The target is a bacterial acyl-CoA dehydrogenase.

Target sequence: MAGVRKGEIYEGDPKEAVKNLVAALKKDGYDFTVGIDPYTPIADSQRIVVAGRGIGEKKNMKLIEDLAYQAGASISSSRPVAETLKYVDINRYVGMSGQTFKGNLYIGVGVSGAGQHLKGIKDASTIVAINNSKNAAIFNNCDYGIVGDAMVILPLLIKELDNGEAKKPAPPMKKIKRSKPRKMAPTNPIYVDLGSGYEYNPELGDPENGIEPGTPFDKLPDSWVSPVSGEAKDQFIKMDVPEDRK

Starting minibinder sequence: MERRRRREIRRLERELERLYQAFRRMIRLYDYYLEYYQGENDEELRERFDRNFRKKLRQIDEIERMIEELQ

Folding the sequences together gives this model.
Amino acid sequence: MAGVRKGEIYEGDPKEAVKNLVAALKKDGYDFTVGIDPYTPIADSQRIVVAGRGIGEKKNMKLIEDLAYQAGASISSSRPVAETLKYVDINRYVGMSGQTFKGNLYIGVGVSGAGQHLKGIKDASTIVAINNSKNAAIFNNCDYGIVGDAMVILPLLIKELDNGEAKKPAPPMKKIKRSKPRKMAPTNPIYVDLGSGYEYNPELGDPENGIEPGTPFDKLPDSWVSPVSGEAKDQFIKMDVPEDRK
Amino acid sequence: MERRRRREIRRLERELERLYQAFRRMIRLYDYYLEYYQGENDEELRERFDRNFRKKLRQIDEIERMIEELQ
Repeated sequence: MAGVRKGEIYEGDPKEAVKNLVAALKKDGYDFTVGIDPYTPIADSQRIVVAGRGIGEKKNMKLIEDLAYQAGASISSSRPVAETLKYVDINRYVGMSGQTFKGNLYIGVGVSGAGQHLKGIKDASTIVAINNSKNAAIFNNCDYGIVGDAMVILPLLIKELDNGEAKKPAPPMKKIKRSKPRKMAPTNPIYVDLGSGYEYNPELGDPENGIEPGTPFDKLPDSWVSPVSGEAKDQFIKMDVPEDRK
Repeated sequence: MERRRRREIRRLERELERLYQAFRRMIRLYDYYLEYYQGENDEELRERFDRNFRKKLRQIDEIERMIEELQ
């Protein structure tokens, strides 16, 4: 689904570059009066702010958090930032091996534009890049860009997006701690293999390995292993399953 | 030889797809855990998730490297 990116790169005075960027985004129809929980799952996010290695020290993630709030975006990162630097949970990075972002607004800060990262964002409606290197590959793959130091650009951008009022919440999405019970279920809760995400469902069993449908987890032979990872039963965790997931 | 090499690449590509799918399931599971889990030992479970994510990424990297070397 390749398209031609606008490639409008602002250089020079940081305040002017930021004003130009925000004006362009507003002209494209982005509304910055509505906010979201910045830790909304990436798969449910229409906008993300992505921290790359160029953000530097962990303390600078505060700017990412503030920008995400002002932009109505959730927080994401490149793989090195999640995996190596551990600035965010590992499940929050985007790239070919991570989450794929298909929402409308991506804002990358200090992201170089590695091919595996770009494959995870190619379907974004708008790609914004902020990077101090004019030659960063991400500038060849963005709609708007600012060449500049993130520590200078981000405070200015946060201020430009601040409308002087608290952001209105997005339509409410209450955190559901438990779904309503359907009825008293048998004692066959779902058990999950953390090493692969495989869920043992007693209603389905594991027939290819001799486990008939209807077999509770605690009745599985001690020698049974996850058909996906080979992990033993003691590596599974028991989880209540919301009725609407079944 | 070329036929054998192509067969090995296809085998590795299937393994890689399996690993990508496993990683995505682990992500969805972790998102669910973060939203709904209220049991004891939360810190220990988070560390188990982290270790498993990292293990899976290393497996993915190894397969990707093997494919790259064969091409």

All structures and binding outcomes described here are computed predictions, not measurements.

## Round 1: R54Y

Carrying R54Y, the binder is predicted to bind more weakly than the starting design, our first reference. On binder helix 2, R54 hydrogen-bonds to the backbone of target E83, despite the like charge of target K86 nearby. The tyrosine variant cannot be placed with confidence, so I can only infer that the hydrogen bond outweighs the repulsion in this setting. R54 stays.

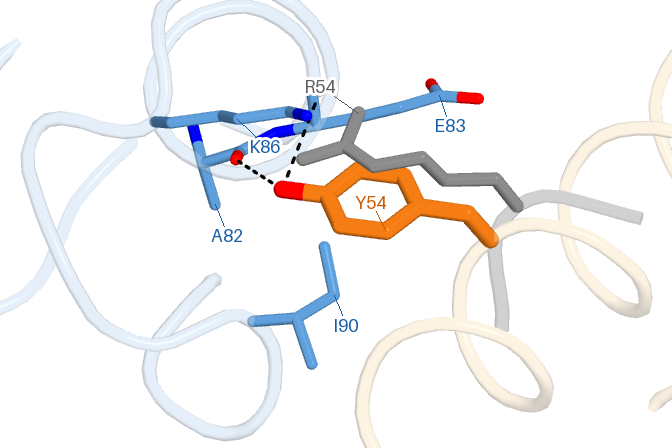
R54Y beside target A82, E83, K86 and I90, with the old side chain gray, the new one orange and target residues blue. Each close-up shows one of several predicted models, with close polar atoms joined by dashes; the text goes by what most predictions agree on, which may be fewer bonds.

## Round 2: D31E and Q38V

Judged against the reference, the variant with D31E and Q38V has a firmer predicted hold. On binder helix 1, D31 rests against target P41 and hydrogen-bonds to target N91. Glutamate, one methylene longer, keeps the proline contact and bonds to target Q99 instead. Binder loop position 38 makes no steady contact before or after, and neither mutation is tested alone. Both carry forward.

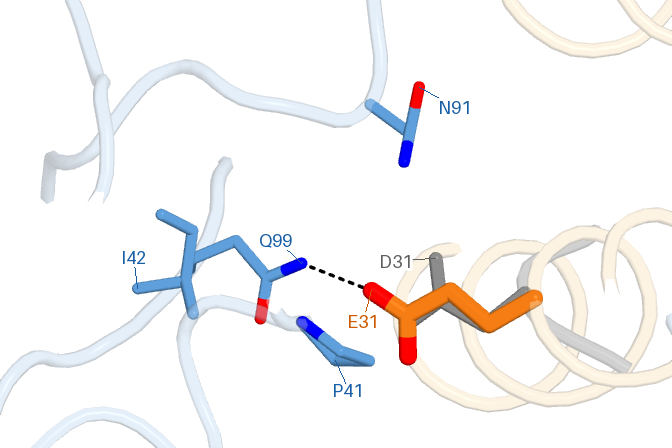
D31E with target P41, I42, N91 and Q99.

## Round 3: F49D

With F49D in place, the binder is expected to bind far worse. The F49 ring on binder helix 2 lies against target L194 and I237, whereas the aspartate variant finds no reliable pose. A small carboxylate covers little surface and is costly to strip of water, which probably makes it a poor partner for these aliphatic side chains. F49 stays.

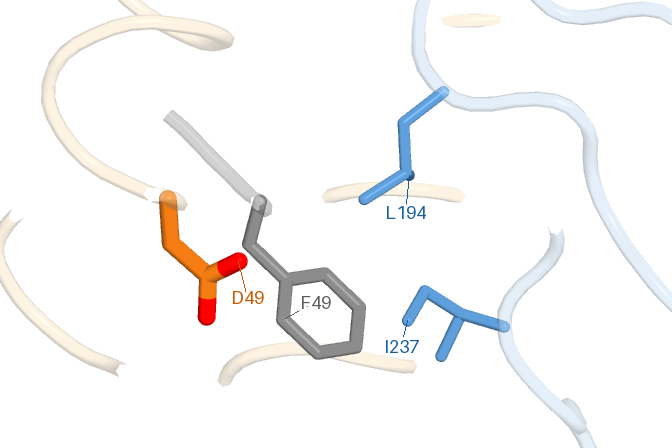
F49D with target L194 and I237.

## Round 4: Y33A

Carrying Y33A, the binder is predicted to bind about as well as the reference. Y33 on binder helix 1 leans on target M239; alanine only grazes that residue and target I237. Elsewhere, binder Y36 pairs backbone to backbone with target D240, and binder Y37 gains a backbone hydrogen bond to target R178 and packing against I237. Binder E31 loses its bond to target Q99. Gains and losses may cancel, and the mutation is not kept.

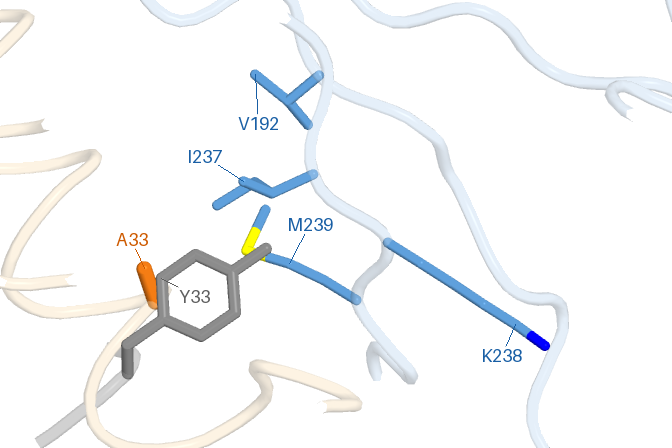
Y33A with target V192, I237, K238 and M239.

## Round 5: E31T

Compared with the reference, the E31T variant has a looser modelled hold. Binder E31 touches target P41 and hydrogen-bonds to target Q99, while threonine leaves the binder's placement uncertain. Its short, branched side chain may reach this patch poorly, and it is also less comfortable in a helix. E31 stays.

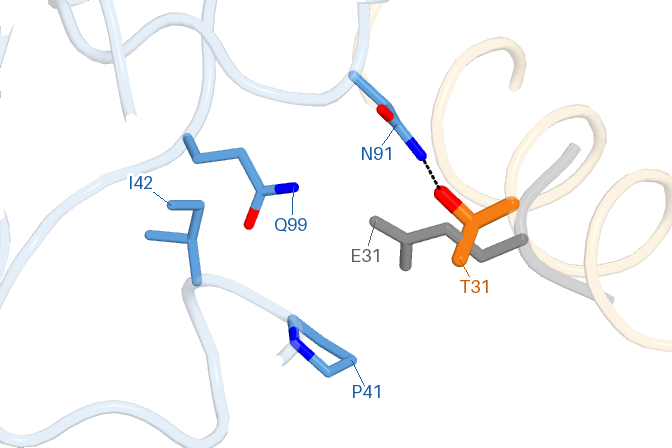
E31T with target P41, I42, N91 and Q99.

## Round 6: L29E and F53E

With L29E and F53E in place, predicted binding is far worse. In the reference, L29 on binder helix 1 meets target V192, and F53 on helix 2 covers target I90 and N91. The variant has no dependable pose. Putting charges against two largely nonpolar spots is the likely problem, though I cannot divide the blame. Both mutations are dropped.

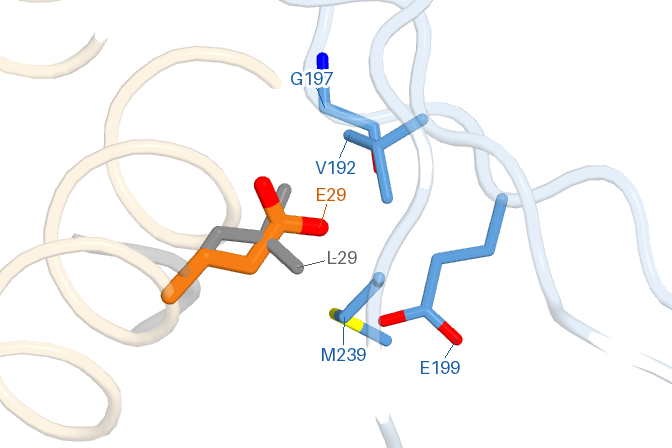
L29E, with the variant laid onto the earlier design's pose, near target V192, G197, E199 and M239.

## Round 7: Y32L and R54F

Carrying Y32L and R54F, the binder is predicted to be far weaker than the reference. Y32 on binder helix 1 has no steady target contact here, while binder R54 donates a hydrogen bond to the target E83 backbone, which a phenyl ring cannot do. That loss may contribute, but with no trustworthy pose and two mutations, the leucine remains a suspect too. Neither is kept.

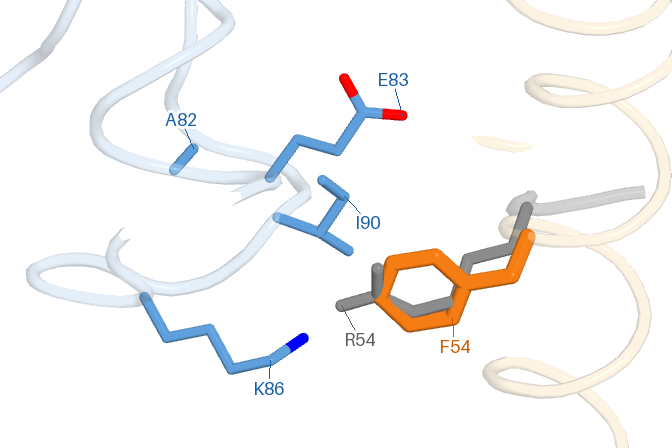
R54F with target A82, E83, K86 and I90.

## Round 8: Y20W

Against the reference, the Y20W variant's computed hold is much looser. Y20 on binder helix 1 sits against target M96 and S97. Tryptophan is also aromatic, yet the binder no longer docks convincingly. My guess is that the wider indole does not fit where the tyrosine ring does. Y20 stays.

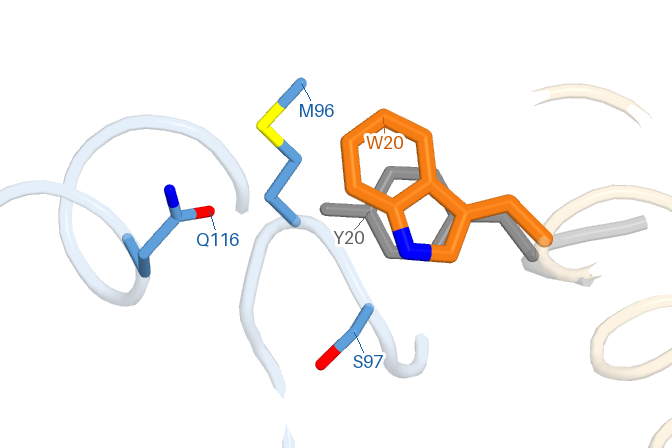
Y20W with target M96, S97 and Q116.

## Round 9: D50E

With D50E in place, the binder is expected to bind worse. D50 on binder helix 2 just brushes target I90, and glutamate makes an equally faint contact with target K86. The charge is unchanged, and these marginal contacts do not explain the result. D50 stays.

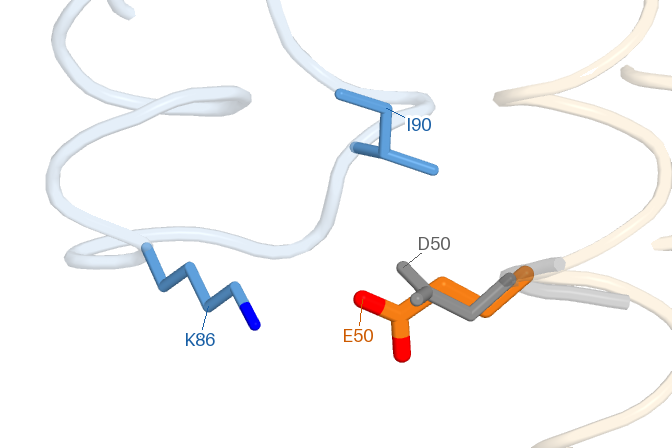
D50E with target K86 and I90.

## Round 10: F23Q and E35R

Carrying F23Q and E35R, both on helix 1, the binder is predicted to be stronger than the reference. Binder F23 lies against target Y93 and G98; glutamine trades that packing for a hydrogen bond to the target S97 backbone. Binder E35 has no steady partner, whereas arginine lies along target Y39 and bonds to its backbone, although it approaches the like charge of target R92.

Binder I27 also gains target G98, binder Y32 bonds to target D44, and binder F49 leaves target L194 and I237 for N91. Binder R24 loses its bond to the target M96 backbone. The new polar contacts may explain the gain, but the credit belongs to the pair, and both carry forward.

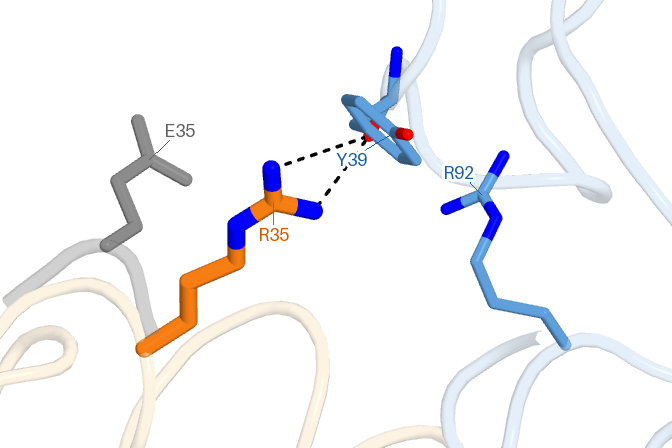
E35R, with the old binder laid onto the new pose, near target Y39 and R92.

## Round 11: Q23K

Judged against the new reference, the Q23K variant's predicted hold is far looser. Binder Q23 bonds to the target S97 backbone, and with lysine no clear pose emerges. Lysine can donate hydrogen bonds too, so I suspect the cost of burying a charge where neutral phenylalanine and glutamine both fit. Q23 stays.

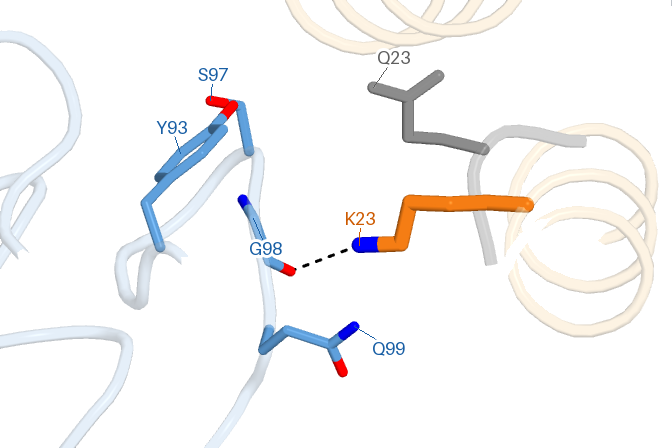
Q23K with target Y93, S97, G98 and Q99.

## Round 12: Q23N

With Q23N in place, the binder is expected to bind better. Asparagine keeps the bond to the target S97 backbone with one methylene fewer, and the pose shifts. Binder R24 regains the target M96 backbone, binder I27 meets target N91, and binder Y36 meets target K175. Binder Y32 loses its bond to target D44, while binder R35 loses its bond to target Y39 but escapes target R92. The shorter amide may let helix 1 seat better. This becomes the reference.

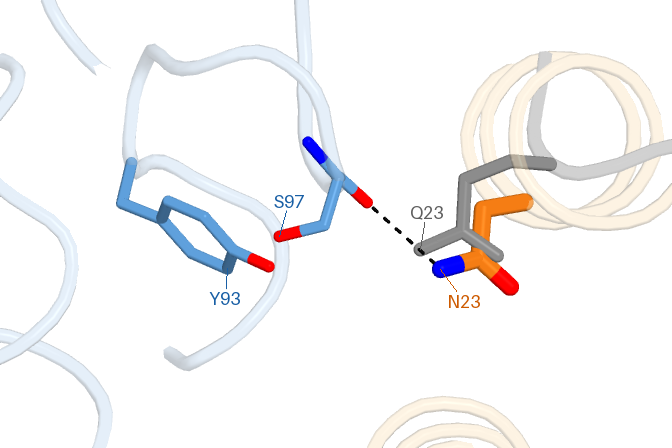
Q23N with target Y93 and S97.

## Round 13: Y33A

Carrying Y33A, the binder is now predicted to be stronger than the reference. Binder Y33 contacts target V192 and M239, and alanine retains only M239. Binder E31 loses its hydrogen bonds to target N91 and Q99, and binder R35 leaves target M173. These losses do not explain a gain, though alanine's small size and preference for helices might help. The same mutation makes no clear difference in round 4, so background seems to matter. A33 carries forward.

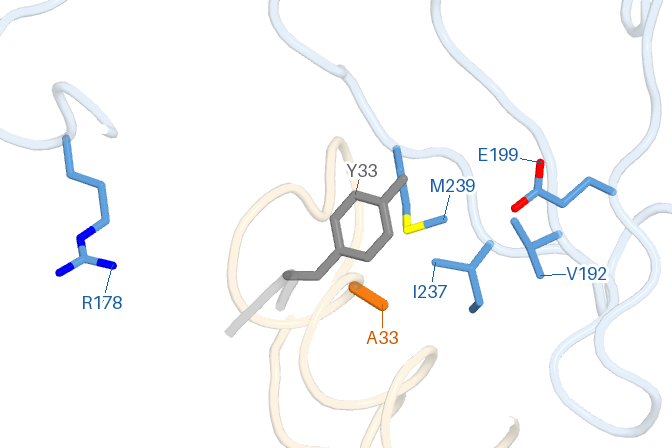
Y33A with target R178, V192, E199, I237 and M239.

## Round 14: L57E

Relative to the reference, the L57E variant has a much looser modelled hold. L57 on binder helix 2 nestles against target R79 and E83. Glutamate touches both and forms a salt bridge with R79, but also brings its charge close to E83. The pose shifts: binder N23 gains contacts with target Y93 and S97, and binder R24 with S97, while binder I27 loses target Q99 and binder R28 loses target A43 and its salt bridge to D44. The new ion pair apparently cannot pay for the repulsion and rearrangement. L57 stays.

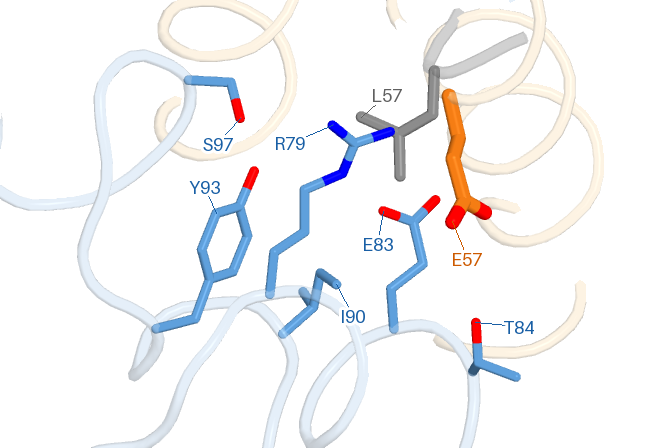
L57E with target R79, E83, T84, I90, Y93 and S97.

## Round 15: I27Q

With I27Q in place, computed binding is far worse. I27 on binder helix 1 spans target N91, G98 and Q99; glutamine keeps only G98. Binder R28 again loses target A43 and D44, and binder E31 loses target P41, although binder D42 gains a salt bridge with target R178. Isoleucine's compact nonpolar shape probably anchors this stretch of helix. I27 stays.

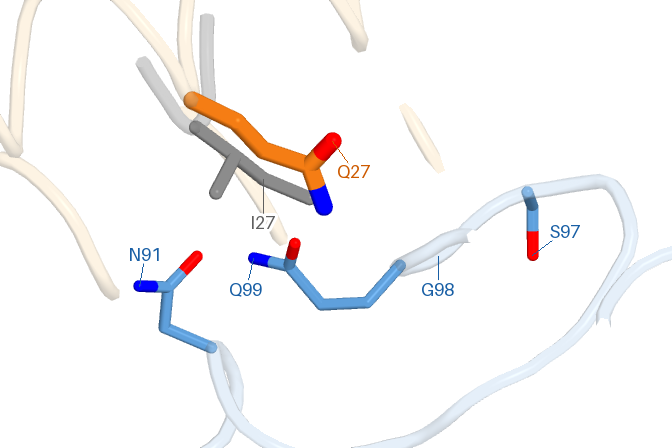
I27Q with target N91, S97, G98 and Q99.

## Round 16: D50E and R54Y

Carrying D50E and R54Y, the binder is predicted to bind much as the reference does. Binder position 50 touches target I90 with either acid. Binder Y54 also settles on I90, giving up arginine's bond to the target E83 backbone and its proximity to target K86, while binder L29 loses target G197. Each mutation alone fares worse in an earlier background, so either the pairing or the intervening changes may compensate. Neither is kept.

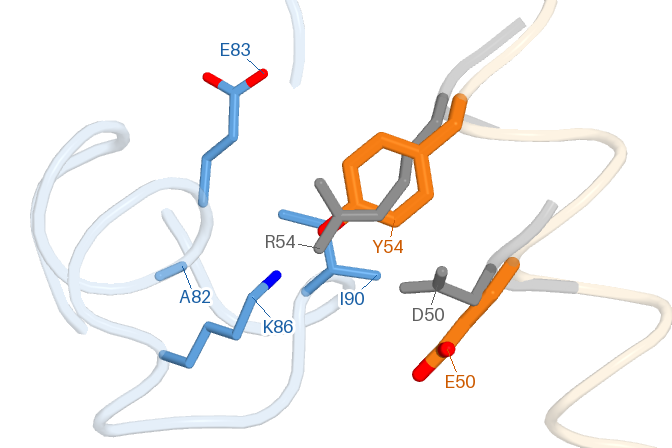
R54Y and D50E with target A82, E83, K86 and I90.

## What the predictions favor

The best design comes from round 13. It carries F23N, D31E, Y33A, E35R and Q38V, and is predicted to bind far better than the start, with a confidently modelled interface.

Final sequence: MERRRRREIRRLERELERLYQANRRMIRLYEYALRYYVGENDEELRERFDRNFRKKLRQIDEIERMIEELQ

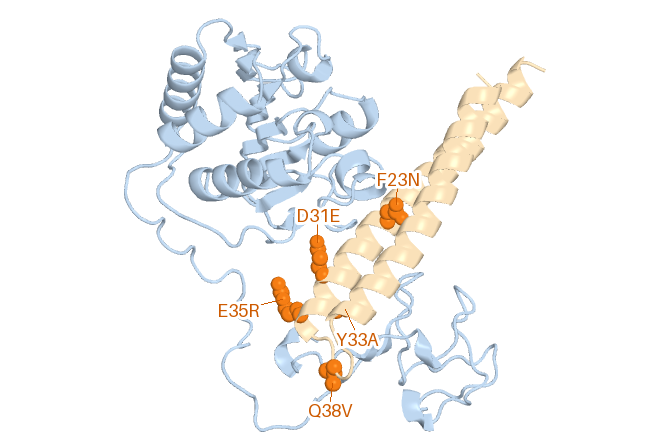
The final complex, with the target pale blue, the binder pale orange and side chains that differ from the start as orange spheres.

On binder helix 1, the predictions favor a close fit to target M96 through Q99: tyrosine at 20, a short neutral amide at 23 for the S97 backbone, and isoleucine at 27. Further along, they favor glutamate at 31 against target P41 and, in the later background, alanine at 33 against target M239. The model also has binder R28 paired with target D44, and binder Y36 and V38 bonded backbone to backbone with target D240 and K238, though none of these is tested alone.

On binder helix 2, they favor nonpolar side chains: F49 and F53 around target I90, and L57 against target R79 and E83. Binder D50 and R54 suit this surface, with some latitude depending on background.

They disfavor extra bulk at binder position 20, lysine at 23, glutamine at 27 and threonine at 31. They also warn against acids at 49, at 57, or at 29 and 53 together: here, trading nonpolar packing for charge lowers predicted binding even when a salt bridge forms.